# A helical minibinder against a MerR family regulator

Target, a MerR family transcriptional regulator from Bacteroidota: MEKVNYTIGEIAEILQVAPSLIRFWEKEFEQLKPRKTSGGTRKYSRGDLILLKTIYQLVKIEGYTLPGAKEKLKLNPAKQELKTELTEKLNSIKTFLIKLKENLSSQTIEDDLII

Starting design, a 73-residue minibinder: SLSPEEEEDKKLAEISVITASLARRAQRIYNMYERKIRLRLGGPAGERANARIARHINIVLRDIDRALAYLLA

A model of the two together, with the target as the first chain:
């Protein structure tokens, strides 16, 4: 089941970055507006997660400076999000197939499972 | 000639189509694997099925790597 709200710790685990970097990006990118609970806990929507993944793509993978990434997101956010989604989909298919190939190698252990 | 923005639009459109095709090919490979498991194919027949499935996997993995390189270039 896909989550609809994420804590900063969950986001950090998904992106494999320190929570402090996520808080830094909140300050730098005005589009990031996570909710805060009455207890002060940040809650990130699925849209916030997609945006954070897009920022990661621009900064860490494509090597844009922060001003460059801000400009890219301001001019065409849908295009940048699509690029991020395509990258993630391709990697997901790749991971799935690698695991399937590994299961071929160990089929004798799994042959007794009928689901 | 195409502007840099139009080139990016074309690339994303191409990769969108390619990604959908790769997803369908991966599904077909999974269906081959599931059928092998359901039919409990072992011995030489099981090894031939494994070889065929592995060949299809390797082709799709190569195409995924090419798509990623193009997308991120």
């Amino acid at each position: 089941m896909e989550k609809v709200n994420y804590t900063i710790g969950e986001i950090a685990e998904i992106l494999q970055v320190a929570p402090s970097l996520i808080r830094f990006w909140e300050k730098e990118f005005e589009q990031l507006k996570p909710r805060k609970t009455s207890g002060g806990t940040r809650k990130y929507s699925r849209g916030d997660l997609i945006l954070l993944k897009t920022i990661y793509q621009l900064v860490k993978i494509e090597g844009y400076t922060l001003p460059g990434a801000k400009e890219k997101l301001k001019l065409n956010p849908a295009k940048q999000e699509l690029k991020t989604e395509l990258t993630e989909k391709l990697n997901s298919i790749k991971t799935f197939l690698i695991k399937l190939k590994e299961n071929l190698s160990s089929q004798t252990i799994e042959d007794d499972l009928i689901i | 000639s195409l502007s840099p923005e139009e080139e990016e639009d074309k690339k994303l459109a191409e990769i969108s189509v390619i990604t959908a095709s790769l997803a369908r090919r991966a599904q077909r490979i999974y269906n081959m694997y599931e059928r092998k498991i359901r039919l409990r194919l072992g011995g030489p027949a099981g090894e031939r099925a494994n070889a065929r499935i592995a060949r299809h996997i390797n082709i799709v993995l190569r195409d995924i790597d090419r798509a990623l390189a193009y997308l991120l270039a």

## The site

The binder's two helices lay along a target helix with a hydrophobic stripe formed by Leu86, Leu90, Ile93, Leu97 and Leu100. The target's Lys79 and Lys83 stood at one end, Lys94 and Lys101 lined the edge, and a loop beginning at Leu104 followed the other end. All structures and changes in binding described here were computed, and none was measured.

## The Leu104 end of the target helix

The first mutant combined Pro44Arg, Asn50Asp and Asn58Asp, and the calculation neither favored nor disfavored it. Binder residue 58 exchanged its hydrogen bond to the target's Lys101 for a salt bridge, while residue 50 drew away from the target's Leu104. Position 44 made no lasting contact in either form. A small gain and a small loss may have cancelled.

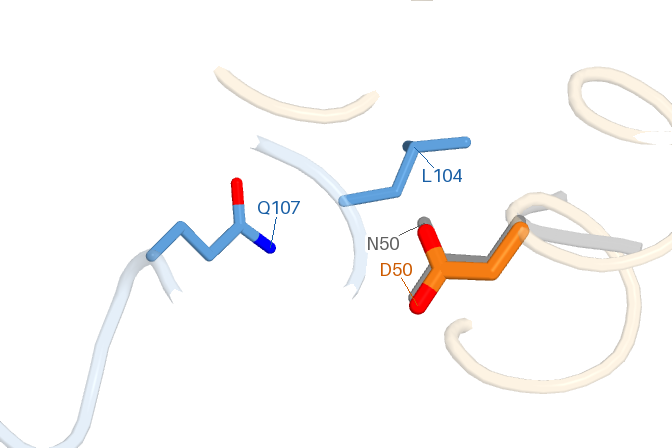
Asn50Asp beside the target's Leu104 and Gln107, with the old side chain in gray, the new one in orange and target residues in blue. Each close-up shows one of several predicted models, with close polar atoms joined by dashes; the text goes by what most predictions agree on, which may be fewer bonds.

Ser16Lys with Tyr33Lys also left the prediction about where it was. On the binder's first helix, Lys16 reached the target's Leu86, which serine had only grazed. Lys33 kept the tyrosine's contacts with target Leu100 and Leu104 but not Asn103, and binder Ile29 lost target Leu97. The long hydrocarbon stem of lysine can apparently replace some of a ring's packing.

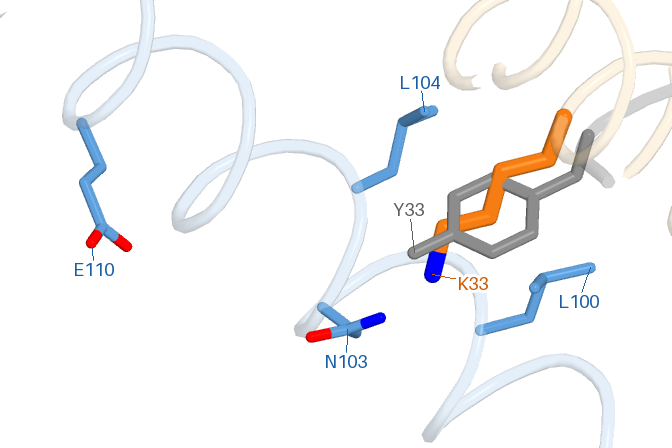
Tyr33Lys with the target's Leu100, Asn103, Leu104 and Glu110.

## Around the target's Leu86 and Leu90

The calculation was indifferent to Ala54Arg with Leu71Met, both on the second helix. Arg54 lay against the target's Lys101, where alanine had only brushed Leu104, adding contact but bringing like charges together. Met71 retained target Lys83 and Leu86 and let go of Thr87.

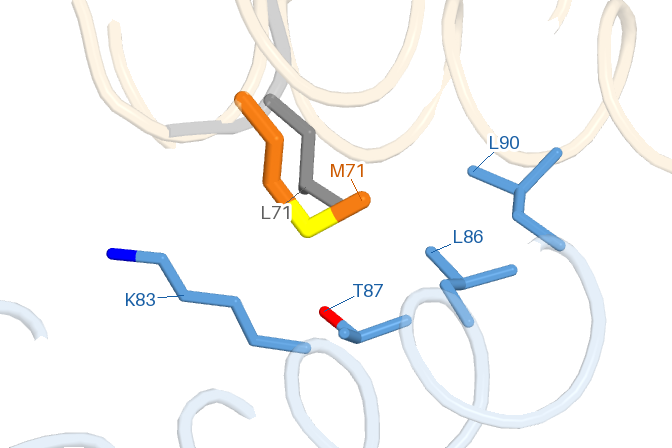
Leu71Met among the target's Lys83, Leu86, Thr87 and Leu90.

A mutant carrying Ser16Lys, Glu34Arg and Gly42Ser came out level with the starting design. Lys16 again rested on the target's Leu86, whereas binder positions 34 and 42 had no sustained target contact before or after.

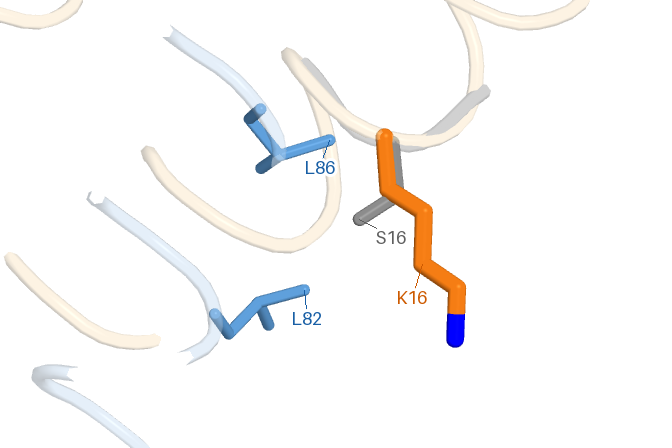
Ser16Lys next to the target's Leu82 and Leu86.

Arg40Trp and Leu71Glu together made no appreciable difference to the calculation. Position 40, in the binder's loop, stayed clear of the target. Glu71 gave up the leucine's packing against target Lys83, Leu86 and Thr87 and hydrogen-bonded to Thr87 instead, suggesting that this spot near the helix end could accept a polar group.

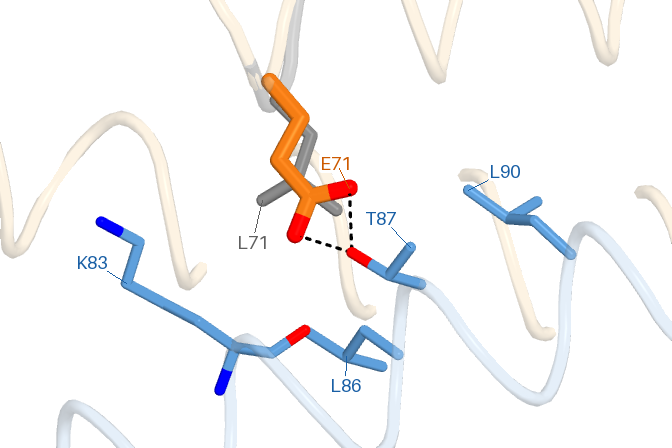
Leu71Glu with the target's Lys83, Leu86, Thr87 and Leu90.

Leu22Phe with Asp65Glu was likewise neither favored nor disfavored. Phe22 settled on the target's Leu90, which leucine had scarcely reached, and the longer Glu65 kept the salt bridge to target Lys94 while also lying against it. Binder Ala67 lost Leu90, and new contacts appeared along the target's loop. The contacts did not explain why these additions brought no gain.

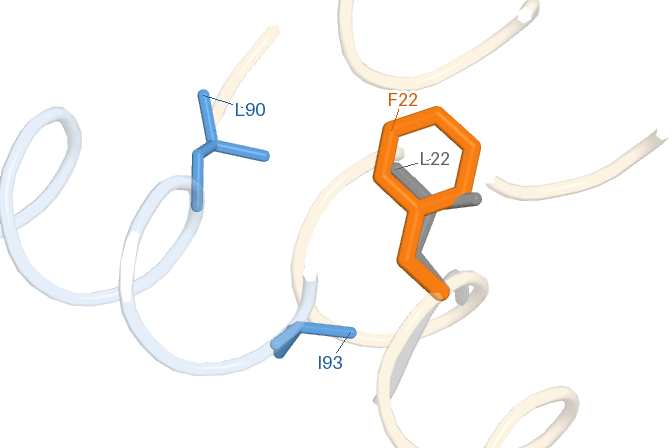
Leu22Phe facing the target's Leu90 and Ile93.

For Ile15Met with Leu71Gln, predicted binding was essentially unchanged. Met15 only skimmed the target's Leu86, on which isoleucine had rested. Gln71 replaced packing with hydrogen bonds to target Thr87 and the Lys83 backbone, another sign that position 71 tolerated polar side chains.

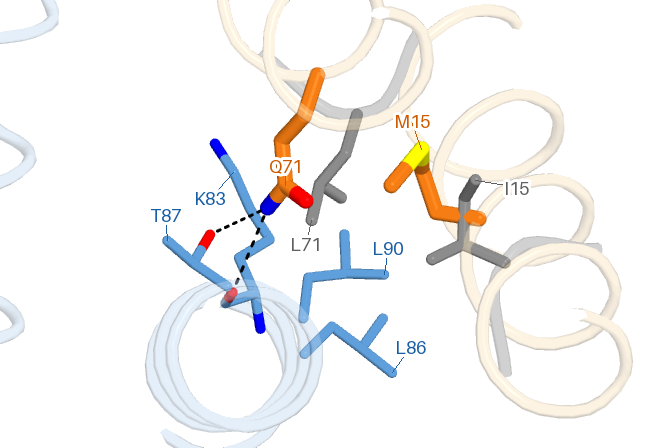
Leu71Gln and Ile15Met around the target's Lys83, Leu86, Thr87 and Leu90.

Pairing Ser3Glu with Ser16Lys drew no preference from the calculation. Binder residue 3 remained off the interface, and Lys16 once more met the target's Leu86. That contact was reproducible, yet no mutant containing it moved ahead.

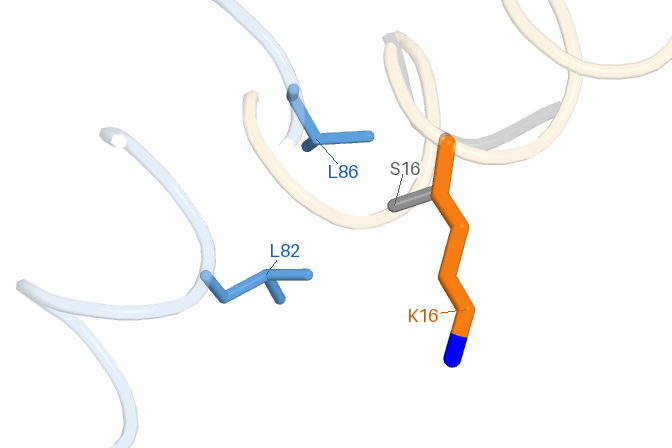
Ser16Lys near the target's Leu82 and Leu86.

## The middle of the hydrophobic stripe

The aromatic mutations Ile29Phe, Leu61Phe and Leu68Tyr were neutral as a group. Phe61 covered the same target residues as leucine, namely Lys94, Leu97 and Ile98. Tyr68 kept its packing on target Thr87 and Leu90 and added hydrogen bonds to the backbone at Thr87 and Asn91. However, Phe29 loosened the contact with target Leu97, and binder Ile64 lost Leu90, so the extra bulk seemed to redistribute packing more than extend it.

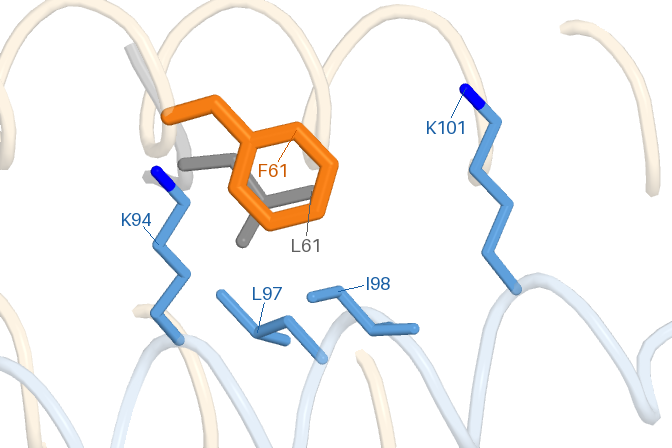
Leu61Phe against the target's Lys94, Leu97, Ile98 and Lys101.

Val60Trp with Ile64Asp also finished about even. Trp60 hardly met the target's Leu97, which valine had packed against, and binder Ala26 and Ile29 lost that leucine too. Asp64 kept the isoleucine's contacts with target Leu90 and Lys94 but not Ile93. A charge beside a hydrophobic stripe is usually costly, and although contacts formed elsewhere, including binder Ile37 with target Ile109, they did not clearly account for the tolerance.

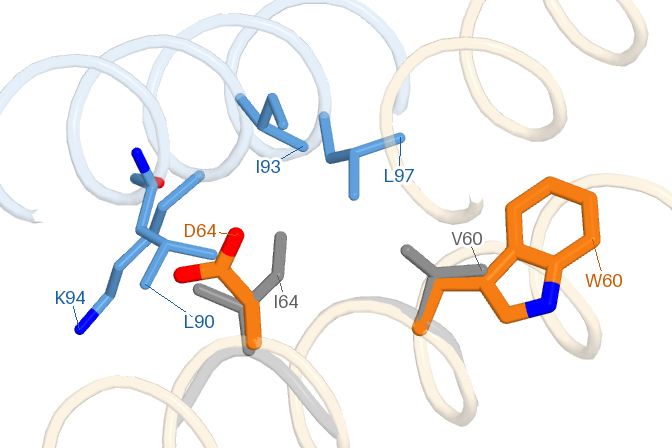
Ile64Asp and Val60Trp over the target's Leu90, Ile93, Lys94 and Leu97.

## The target's Lys79 patch and the loop beyond Leu104

The calculation treated Asp9Glu with Leu22Met much as it did the starting design. Glu9 preserved the salt bridge to the target's Lys79 and added some packing against it. Met22, like leucine, stayed at the margin of target Leu90 and Ile93, so both mutations largely conserved the local chemistry.

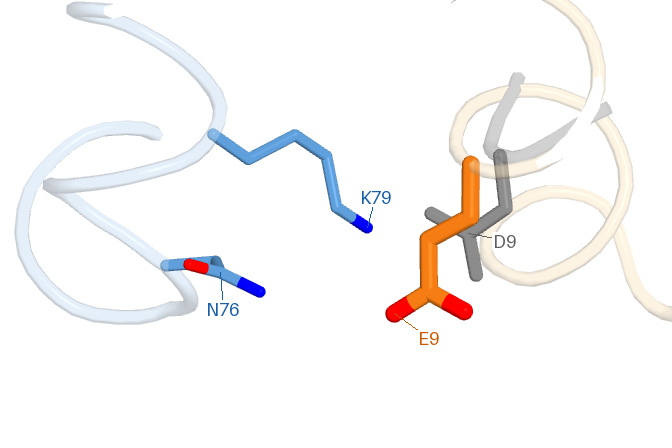
Asp9Glu beside the target's Asn76 and Lys79.

Glu8Val with Asn50His was neither favored nor disfavored. Val8 lost the glutamate's salt bridge to target Lys83 and most of its contact with Lys79. At the opposite end, His50 kept target Leu104 and both packed against and hydrogen-bonded to Thr108, which may have compensated. The starting design remained the best design so far, with no mutation carried forward.

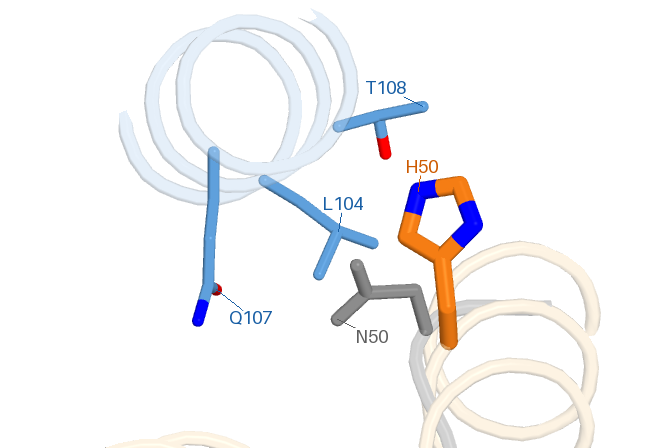
Asn50His with the target's Leu104, Gln107 and Thr108.

The mutant with Glu8Phe, Tyr30Leu and Tyr33Lys was favored by the calculation. Phe8 gave up the salt bridge but spread across the target's Lys79, Gln80 and Lys83, whose side-chain stems offer a ring some nonpolar surface. Leu30 took over the tyrosine's contact with target Phe96. Lys33 still lay on target Leu100 and Leu104, and now also hydrogen-bonded to the backbone of Asn103 and Thr108 and formed a salt bridge with Glu110.

Tyr33Lys had not made these polar contacts when paired with Ser16Lys. The smaller Leu30 may have let the target's loop approach, but no mutation here could be credited alone. All three were carried forward in the new best design so far.

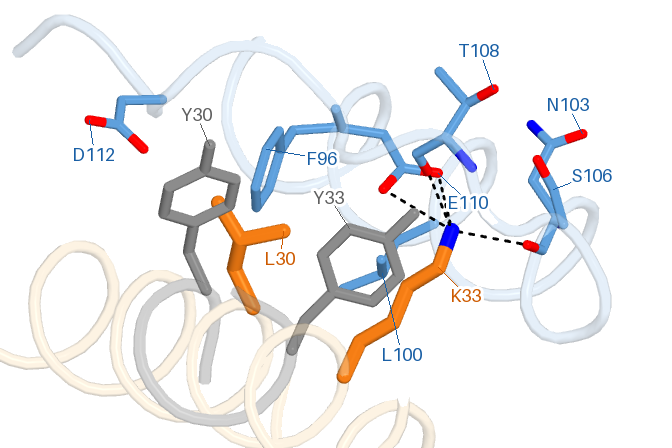
Tyr33Lys and Tyr30Leu with the target's Phe96, Leu100, Asn103, Ser106, Thr108, Glu110 and Asp112.

Adding Ile15Tyr, Glu34Tyr and Lys36Tyr to that design was disfavored. Tyr15 retained little of the isoleucine's packing on target Leu86, while Tyr34 touched target Ile109 as glutamate had. Tyr36 lost the lysine's hydrogen bond to the backbone of target Leu104. Binder Lys33 picked up that backbone but lost Leu100 and its bond to Asn103. Since Met15 had loosened the Leu86 contact without evident penalty, disturbance at the loop was a plausible contributor. These mutations were dropped.

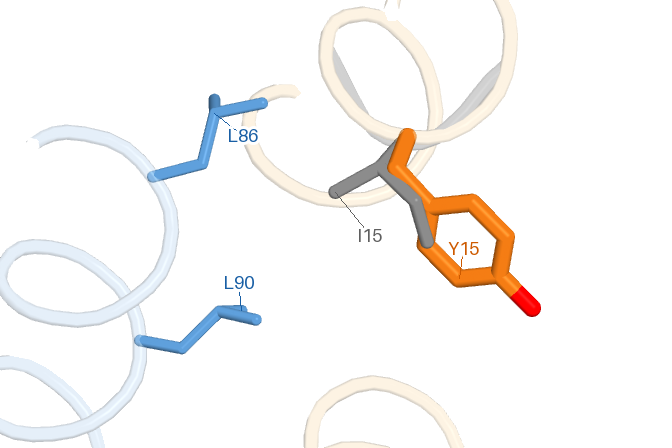
Ile15Tyr beside the target's Leu86 and Leu90.

## The outer edges of the interface

The calculation disfavored Leu12Glu, Glu34Gly and Ile37Gln in combination. Leu12 had nestled among the target's Lys79, Leu82 and Lys83, whereas Glu12 touched only Leu82 and formed no salt bridge with either lysine. Gly34 lost target Ile109, and Gln37 traded packing on target Gln107 and Ile109 for a hydrogen bond to the Thr108 backbone. Binder Lys33 also lost its bonds to the backbone of target Asn103 and Thr108. Thinner packing at both ends probably mattered, and glycine may have destabilized the helix. The best design so far stayed unchanged.

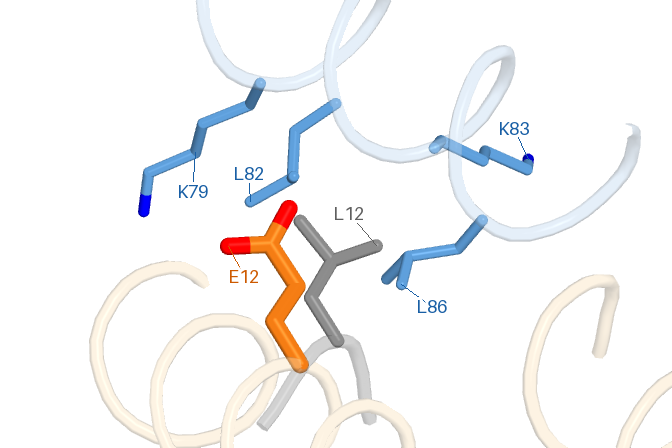
Leu12Glu among the target's Lys79, Leu82, Lys83 and Leu86.

Glu34Lys with Leu72Phe was favored over the best design so far, and both mutations were kept. Lys34 maintained the contact with target Ile109 and added a salt bridge to Asp112, placing a positive charge where a negative one had been near an acidic loop. Binder Gln27 also engaged target Asp112 and the Leu113 backbone. Near the binder's C-terminus, Leu72 had touched only target Glu62, while Phe72 reached Gln57, Glu62, Lys83 and Thr87, although neighboring Leu71 lost target Leu86. Either mutation, or both, could have supplied the gain.

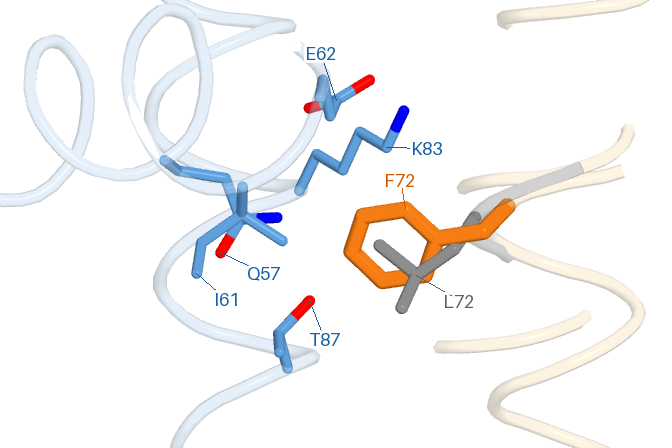
Leu72Phe with the target's Gln57, Ile61, Glu62, Lys83 and Thr87.

## What the target wants from a binder

The best design overall carried Glu8Phe, Tyr30Leu, Tyr33Lys, Glu34Lys and Leu72Phe. It was favored over the starting design, and its interface was predicted with confidence.

Final design: SLSPEEEFDKKLAEISVITASLARRAQRILNMKKRKIRLRLGGPAGERANARIARHINIVLRDIDRALAYLFA

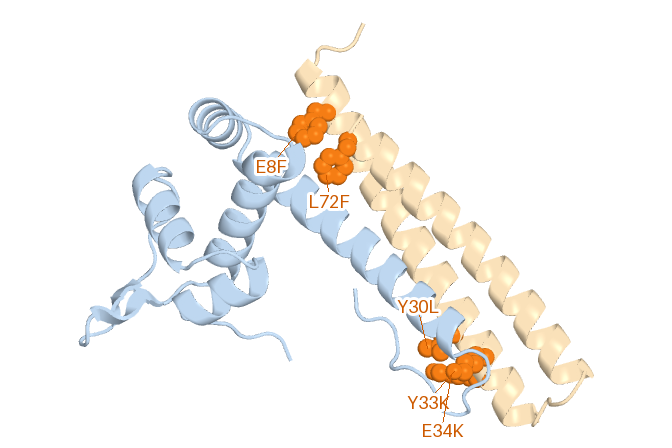
The final complex, with the target in pale blue, the binder in pale orange and side chains that differ from the start as orange spheres.

The predictions favored keeping a mostly aliphatic face on the target's hydrophobic stripe, supplied by binder Ile15, Leu30, Ile57, Val60, Leu61, Ile64 and Leu68. Along its edge, the acidic binder residues Glu5, Asp9 and Asp65 paired with target Lys79 and Lys94. Mutants that enlarged central side chains brought no predicted benefit, and position 71 accepted several kinds of residue.

The favored mutants extended contact at the ends. Around the target's Lys83, they combined phenylalanines at binder positions 8 and 72 with the original Leu12. Toward the target's loop, they presented lysines at 33 and 34 to Glu110 and Asp112, with Lys36 bonding to the backbone and Ile37 packing on Ile109. The predictions argued against combinations that stripped nonpolar contact from positions 12, 34 and 37 or crowded tyrosines into 15, 34 and 36. Because every mutant changed several residues, these preferences were better supported for the combinations than for any single mutation.